Biochemist: The target is an EthD domain-containing protein from Eurotiomycetes: MASTKIVTVVAYPSTTKDGQPARFDMDYYLKTHMGELIERDWRPFGMRKWTVESFPSELSLTGQTPPYIAAATIEWDNIDDFKNALTKGSEASAKDVANYTNVTPEIIIGKVTGSSAA

The starting binder is a 122-residue nanobody: EVQLVESGGRLVRTGGSLRLSCAASGFLPYINMFGWFRQAPGKEREVVAAIDTIRGNTWHADSVKGRFTISRDNAKNTVYLQMNSLKPEDTAVYYCAAAFVSSLLESDFAYWGQGTQVTVSS

This is the structural model for those sequences.
């Protein structure tokens, strides 16, 4: 029986806790944070595929500012791999957050319960 | 790393009040939840109160609701537990803990303080 993969969503709110607009440097995030630090430090703990989404206001169907400015969606074979990456592999990446954003990421853990072929 | 240091535990009489403090240091951007846990002699450790770092939402266990209040000072990176109307059954070691996700499950808390003893005398 195929095991159910775990997904983690690291979502960046569009406003700070005190109501200021989020700043998010997507180029730095993709090249340095994800492409260098997370690849180096999380991949050895079992990180699988990741994707990064932006949520620009011009794509809003309601005209309202989206609640998040960006997110990374990451697959893992199991929850323990993710927890190990966070607890054992996150010193450099945690220090790096201030280099690309002024907001605190929200972390959501889920199960991949379905997908389709594109 | 994240480090958590509790303080404020002491002996206090029934009906008294006490404030516990938890000084958090290190790289906190990934921390989404702080919690207070307690472990009484011969009992399993239990969550007492929790506060998320995103919106400041709080949760309190039914056994302490109305008597205990968790709060956080973002500027000082300090989490508090105000404990009022103390009872002998509140006697325990109280632990501050931090988690990467908003959760009340003990297993989701990655960082733990050393604990501070609270003793409530008759």

How does it sit on the target?

Structural biologist: Every structure and outcome here reflects a prediction of the interface, not a laboratory measurement. Numbering runs sequentially along each chain rather than by an antibody scheme.

The binder's CDR1 loop lies against a helical surface. Its Phe27 rests on target Ala94, and Pro29 on target Val97. Its Tyr30 nestles among target Trp42, Leu86, Ser90 and Ala94 and hydrogen-bonds to Ser93, while its Asn32 bonds to the target backbone at Pro105 and Ile107.

In CDR2, Ile54 lies against target Thr104 and Glu106, and Arg55 forms a salt bridge with that glutamate. In CDR3, Phe100 covers target Leu86 and Thr87, and Val101 meets target Ile107 and Ile109. Framework Arg72 sits near another positive charge, target Lys17.

Biochemist: In what direction, if any, would mutating binder tyrosine 30 to leucine move binding?

Structural biologist: Downward, by prediction. Tyrosine offers a broad ring to the patch around target Trp42 and Leu86, plus a hydroxyl for Ser93. Leucine is hydrophobic but has neither feature, which may explain the loss. The variant has no reliable placement, so its own contacts are uncertain.

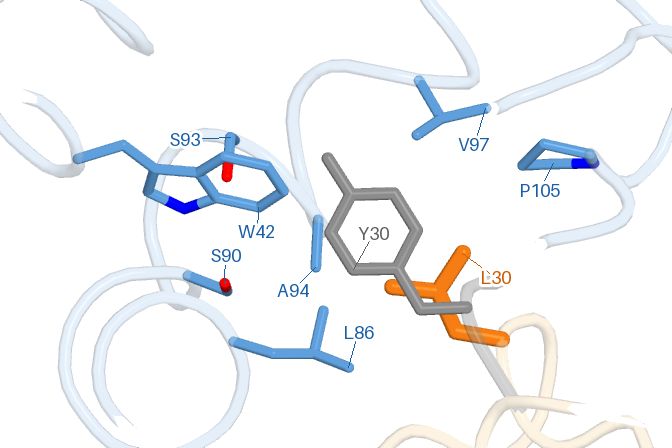
Tyrosine 30 to leucine, with the old side chain gray, the new one orange, and target residues including Trp42, Leu86 and Ser93 blue. Dashes in these pictures mark polar contacts in a single prediction; a bond that most other predictions lack is treated as absent in the text.

Biochemist: Relative to the running best, still the starting design, is the arginine 55 to asparagine variant tighter or looser?

Structural biologist: It is predicted to be looser. Arginine reaches target Glu106 to form a salt bridge. The shorter asparagine may fail to span that gap, though its position is too uncertain to tell.

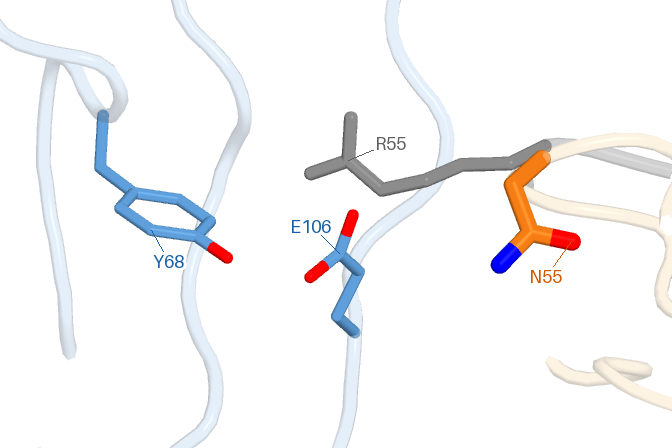
Arginine 55 to asparagine, beside target Tyr68 and Glu106.

Biochemist: Would arginine 55 to glycine be a step backward?

Structural biologist: Yes, modelled binding worsens. Glycine removes the side chain that meets target Glu106, and no dependable arrangement emerges. Lost reach is again a plausible cause, perhaps along with a more flexible loop.

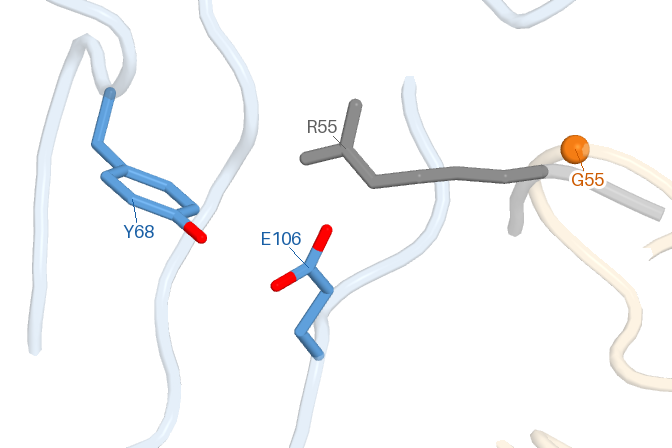
Arginine 55 to glycine, overlaid on the earlier design's pose, with target Tyr68 and Glu106.

Biochemist: Is phenylalanine 27 to histidine a gain, a loss or neutral?

Structural biologist: A predicted gain, and His27 joins the running best. Phenylalanine contacts target Ala94, whereas histidine lies against both Ala94 and Glu91. A polar ring probably suits this stretch of helix, where an acidic side chain neighbours a small hydrophobic one.

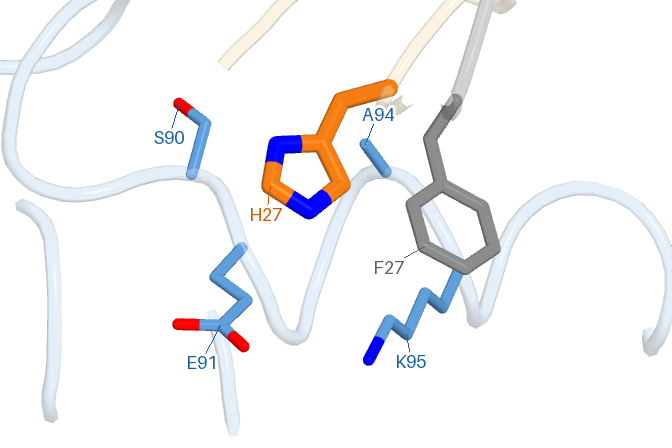
Phenylalanine 27 to histidine, with target Ser90, Glu91, Ala94 and Lys95.

Biochemist: What's the expected effect of glycine 56 to aspartate?

Structural biologist: Positive, so Asp56 is carried forward. Glycine has no consistent contact with the target, while aspartate just grazes target Lys17. A negative charge may be welcome there, especially with binder Arg72 also near that lysine, but so faint a contact is only a partial explanation.

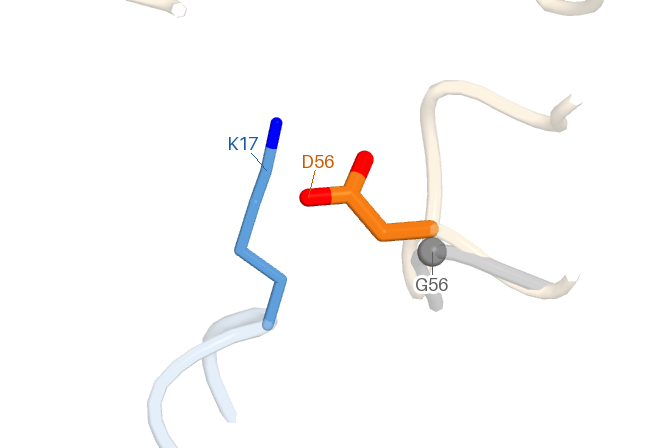
Glycine 56 to aspartate, near target Lys17.

Biochemist: Which way, if any, would tyrosine 30 to asparagine move binding?

Structural biologist: Sharply downward in the prediction. In the running best, the tyrosine touches target Ile107 as well as the helical patch, and bonds to Ser93. The variant cannot be placed with confidence. A small polar amide is presumably a poor substitute for a ring among so many hydrophobic neighbours.

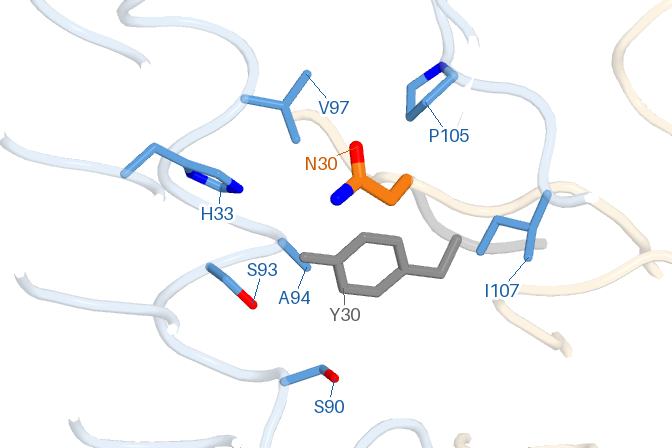
Tyrosine 30 to asparagine, with target residues including Ser90, Ser93, Ala94 and Ile107.

Biochemist: Does asparagine 32 to glutamine make a tighter or a looser binder than the running best?

Structural biologist: Far looser, as computed. Asparagine hydrogen-bonds to the backbone of target Pro105 and Ile107. Glutamine carries the same amide one carbon farther out, and its placement is unresolved. Backbone groups have little freedom to adjust, so the likely requirement is a polar group at just the distance asparagine provides.

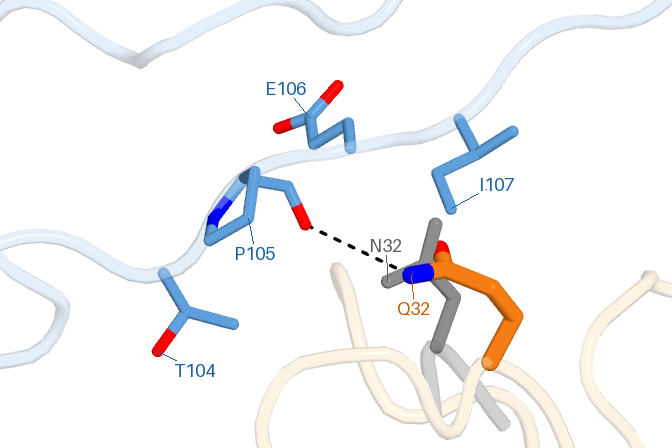
Asparagine 32 to glutamine, alongside target Thr104 through Ile107.

Biochemist: Would proline 29 to alanine set this binder back?

Structural biologist: No, it is a predicted step forward, and Ala29 stays. Both residues rest on target Ala94 and Val97, so the contacts don't explain the difference. Releasing proline's backbone constraint might let CDR1 settle more comfortably.

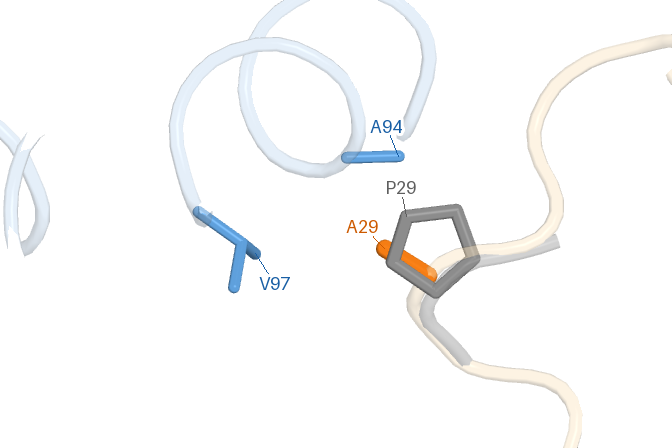
Proline 29 to alanine, against target Ala94 and Val97.

Biochemist: How would you label arginine 55 to threonine: gain, loss or neutral?

Structural biologist: A loss in computed binding. The salt bridge to target Glu106 disappears, and threonine only brushes target Lys17. Like asparagine and glycine, it seems too small to replace what arginine supplies.

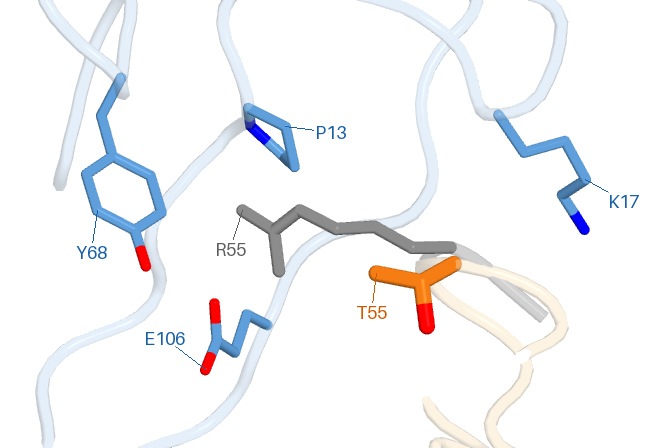
Arginine 55 to threonine, with target Pro13, Lys17, Tyr68 and Glu106.

Biochemist: Briefly, what's the effect of isoleucine 54 to asparagine?

Structural biologist: Strongly negative, according to the prediction. Isoleucine fits against target Thr104 and Glu106, while the variant has no trustworthy pose. Even polar residues expose carbon-rich surfaces, and a branched hydrophobic side chain probably covers these better than an amide does.

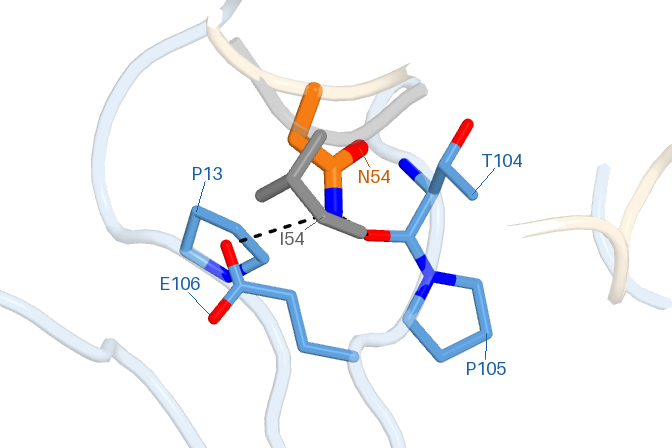
Isoleucine 54 to asparagine, with target Pro13, Thr104, Pro105 and Glu106.

Biochemist: In what direction, if any, would asparagine 32 to valine shift binding?

Structural biologist: Steeply downward, as modelled. Valine's side chain cannot make asparagine's hydrogen bonds to the backbone of target Pro105 and Ile107, and where it would sit is unclear. Together with the glutamine variant, this suggests that both polarity and length matter here.

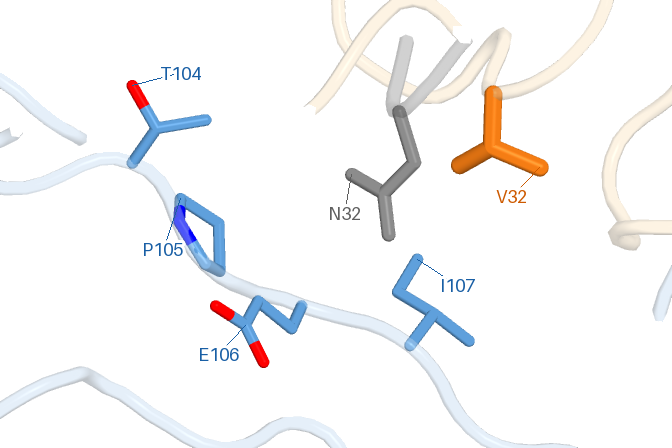
Asparagine 32 to valine, alongside target Thr104 through Ile107.

Biochemist: Against the running best, is aspartate 56 to glutamate tighter or looser?

Structural biologist: Neither; predicted affinity is about the same, and Asp56 remains. In the current running best, aspartate forms a salt bridge with target Lys17. Glutamate instead lies against that lysine. Both keep a negative charge nearby, which may matter more than the exact geometry.

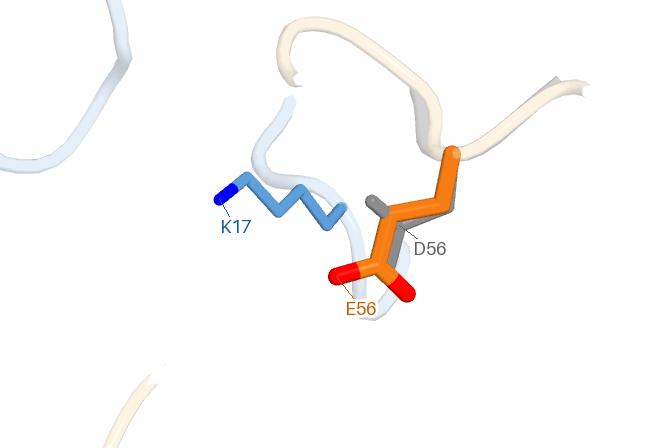
Aspartate 56 to glutamate, near target Lys17.

Biochemist: Would arginine 55 to tyrosine be a step backward?

Structural biologist: No, the prediction is more like standing still, so Arg55 stays. Tyrosine gives up the salt bridge to target Glu106 but leans on target Pro13. Aromatic rings often pair well with proline, and that may compensate. The position apparently needs a side chain large enough to find a partner, with or without a positive charge.

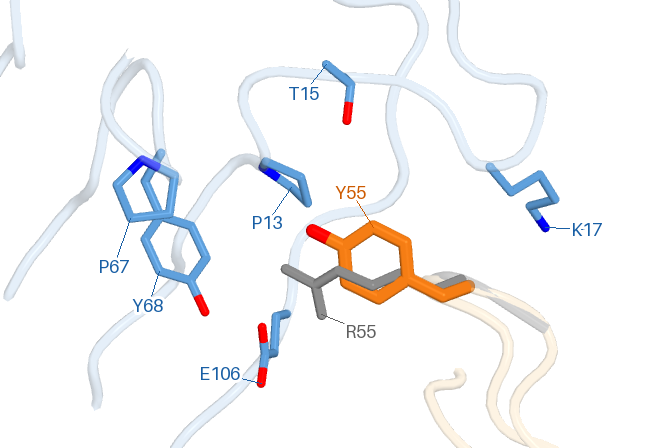
Arginine 55 to tyrosine, with target residues including Pro13, Tyr68 and Glu106.

Biochemist: Does serine 102 to lysine count as a gain, a loss or neutral?

Structural biologist: A computed gain, and Lys102 enters the running best. Serine makes no lasting target contact, but lysine reaches from CDR3 to form a salt bridge with target Glu106. Meanwhile, binder Arg55 gains hydrogen bonds to the side chain of target Thr15 and the backbone of Thr15 and Thr16. The benefit could come from the new charge pair, the arginine's new partners, or both.

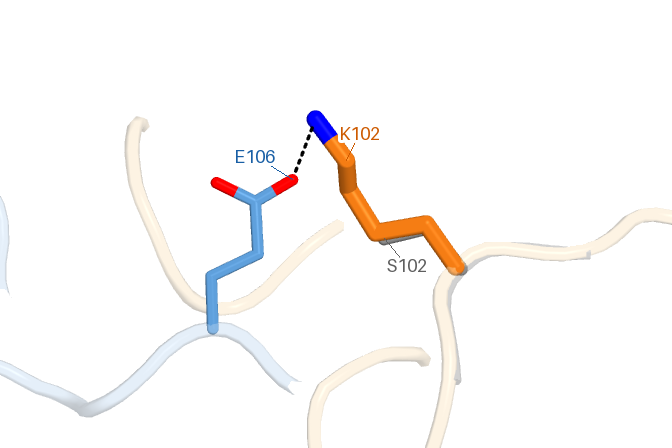
Serine 102 to lysine, beside target Glu106.

Biochemist: What effect does tyrosine 30 to alanine have on expected binding?

Structural biologist: A strongly negative one. A methyl group cannot reproduce the ring's spread across target Trp42, Leu86 and their neighbours, or the hydrogen bond to Ser93. The variant's pose is uncertain, but all three replacements point to a need for tyrosine's bulk, its hydroxyl, or both.

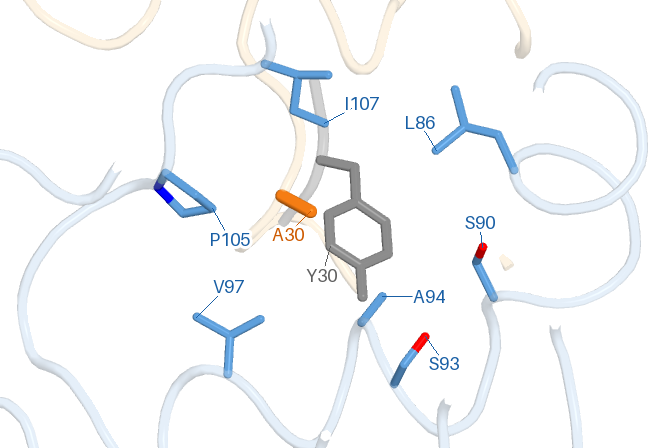
Tyrosine 30 to alanine, with target residues including Leu86, Ser93, Ala94 and Ile107.

Biochemist: Where, if anywhere, would phenylalanine 100 to glycine take binding?

Structural biologist: Far downward, by prediction. Phenylalanine covers target Leu86 and Thr87, whereas glycine only skims Leu86 and Ile107. Binder Tyr30 picks up a hydrogen bond to target His33, apparently too little to compensate. Losing the ring's hydrophobic packing is the likely cost, and glycine may also loosen CDR3.

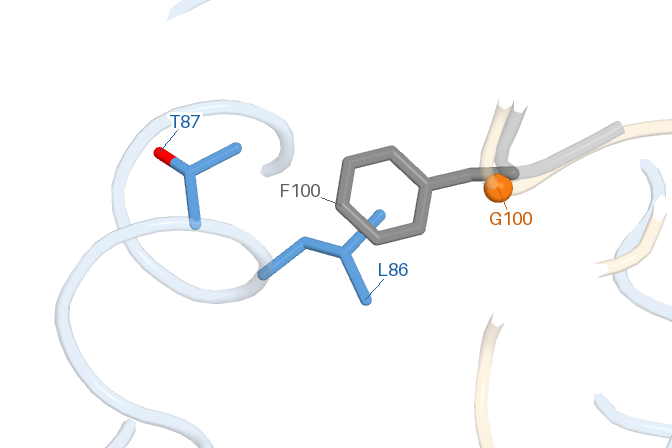
Phenylalanine 100 to glycine, with target Leu86 and Thr87.

Biochemist: With Lys102 now in the running best, is the isoleucine 54 to asparagine variant tighter or looser?

Structural biologist: Again it is predicted to be much looser. This time asparagine keeps isoleucine's contacts with target Thr104 and Glu106 and adds a hydrogen bond to the Thr104 backbone. However, binder Asn32 loses its bond to the backbone of target Ile107. The amide may be costly to bury and may disturb its neighbours, so a new hydrogen bond need not be a net benefit.

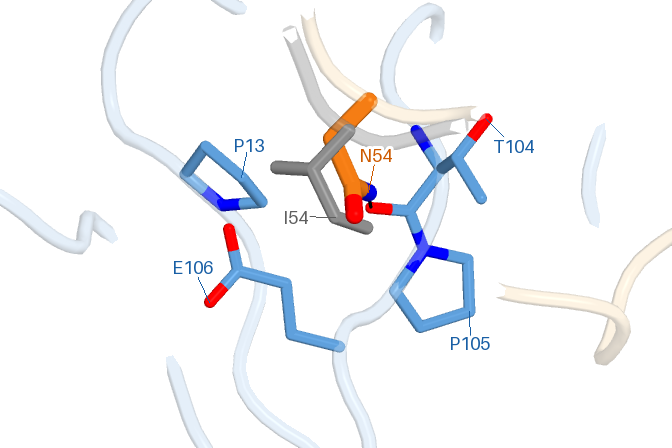
Isoleucine 54 to asparagine, among target Pro13, Thr104, Pro105 and Glu106.

Biochemist: Which design comes out best overall?

Structural biologist: The one combining phenylalanine 27 to histidine, proline 29 to alanine, glycine 56 to aspartate and serine 102 to lysine. It is predicted to bind far better than the start, and its interface is modelled with confidence.

Its sequence is: EVQLVESGGRLVRTGGSLRLSCAASGHLAYINMFGWFRQAPGKEREVVAAIDTIRDNTWHADSVKGRFTISRDNAKNTVYLQMNSLKPEDTAVYYCAAAFVKSLLESDFAYWGQGTQVTVSS

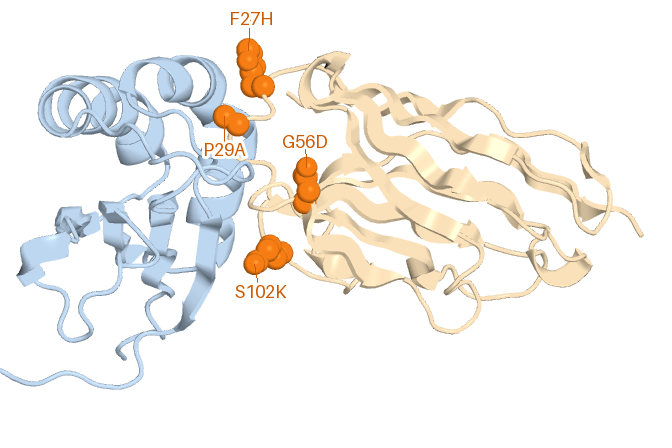
The whole final complex, with the target pale blue, the binder pale orange, and side chains that differ from the start as orange spheres.

Biochemist: What does this target want from a binder?

Structural biologist: The predictions favor a core of binder Tyr30, Asn32, Ile54 and Phe100. That means a large, hydroxyl-bearing ring at 30 for the helical patch, a short amide at 32 for the target backbone, a branched hydrophobic residue at 54, and a bulky hydrophobic one at 100. Binder Val101 also meets target Ile107 and Ile109, though no variant tests it.

Around that core, they favor a polar ring at binder position 27, alanine over proline at 29, either acidic residue at 56 near target Lys17, and lysine at 102 for target Glu106. Binder position 55 suits a large side chain. Tyrosine matches arginine there, although that comparison comes before Lys102 and arginine's bonds to target Thr15 and Thr16.

They disfavor shrinking binder residues 30, 55 or 100, putting a polar amide at 54, and lengthening or removing the amide at 32. Predicted binding improves when that core is preserved and the surrounding positions are matched to the target's nearby shapes and charges.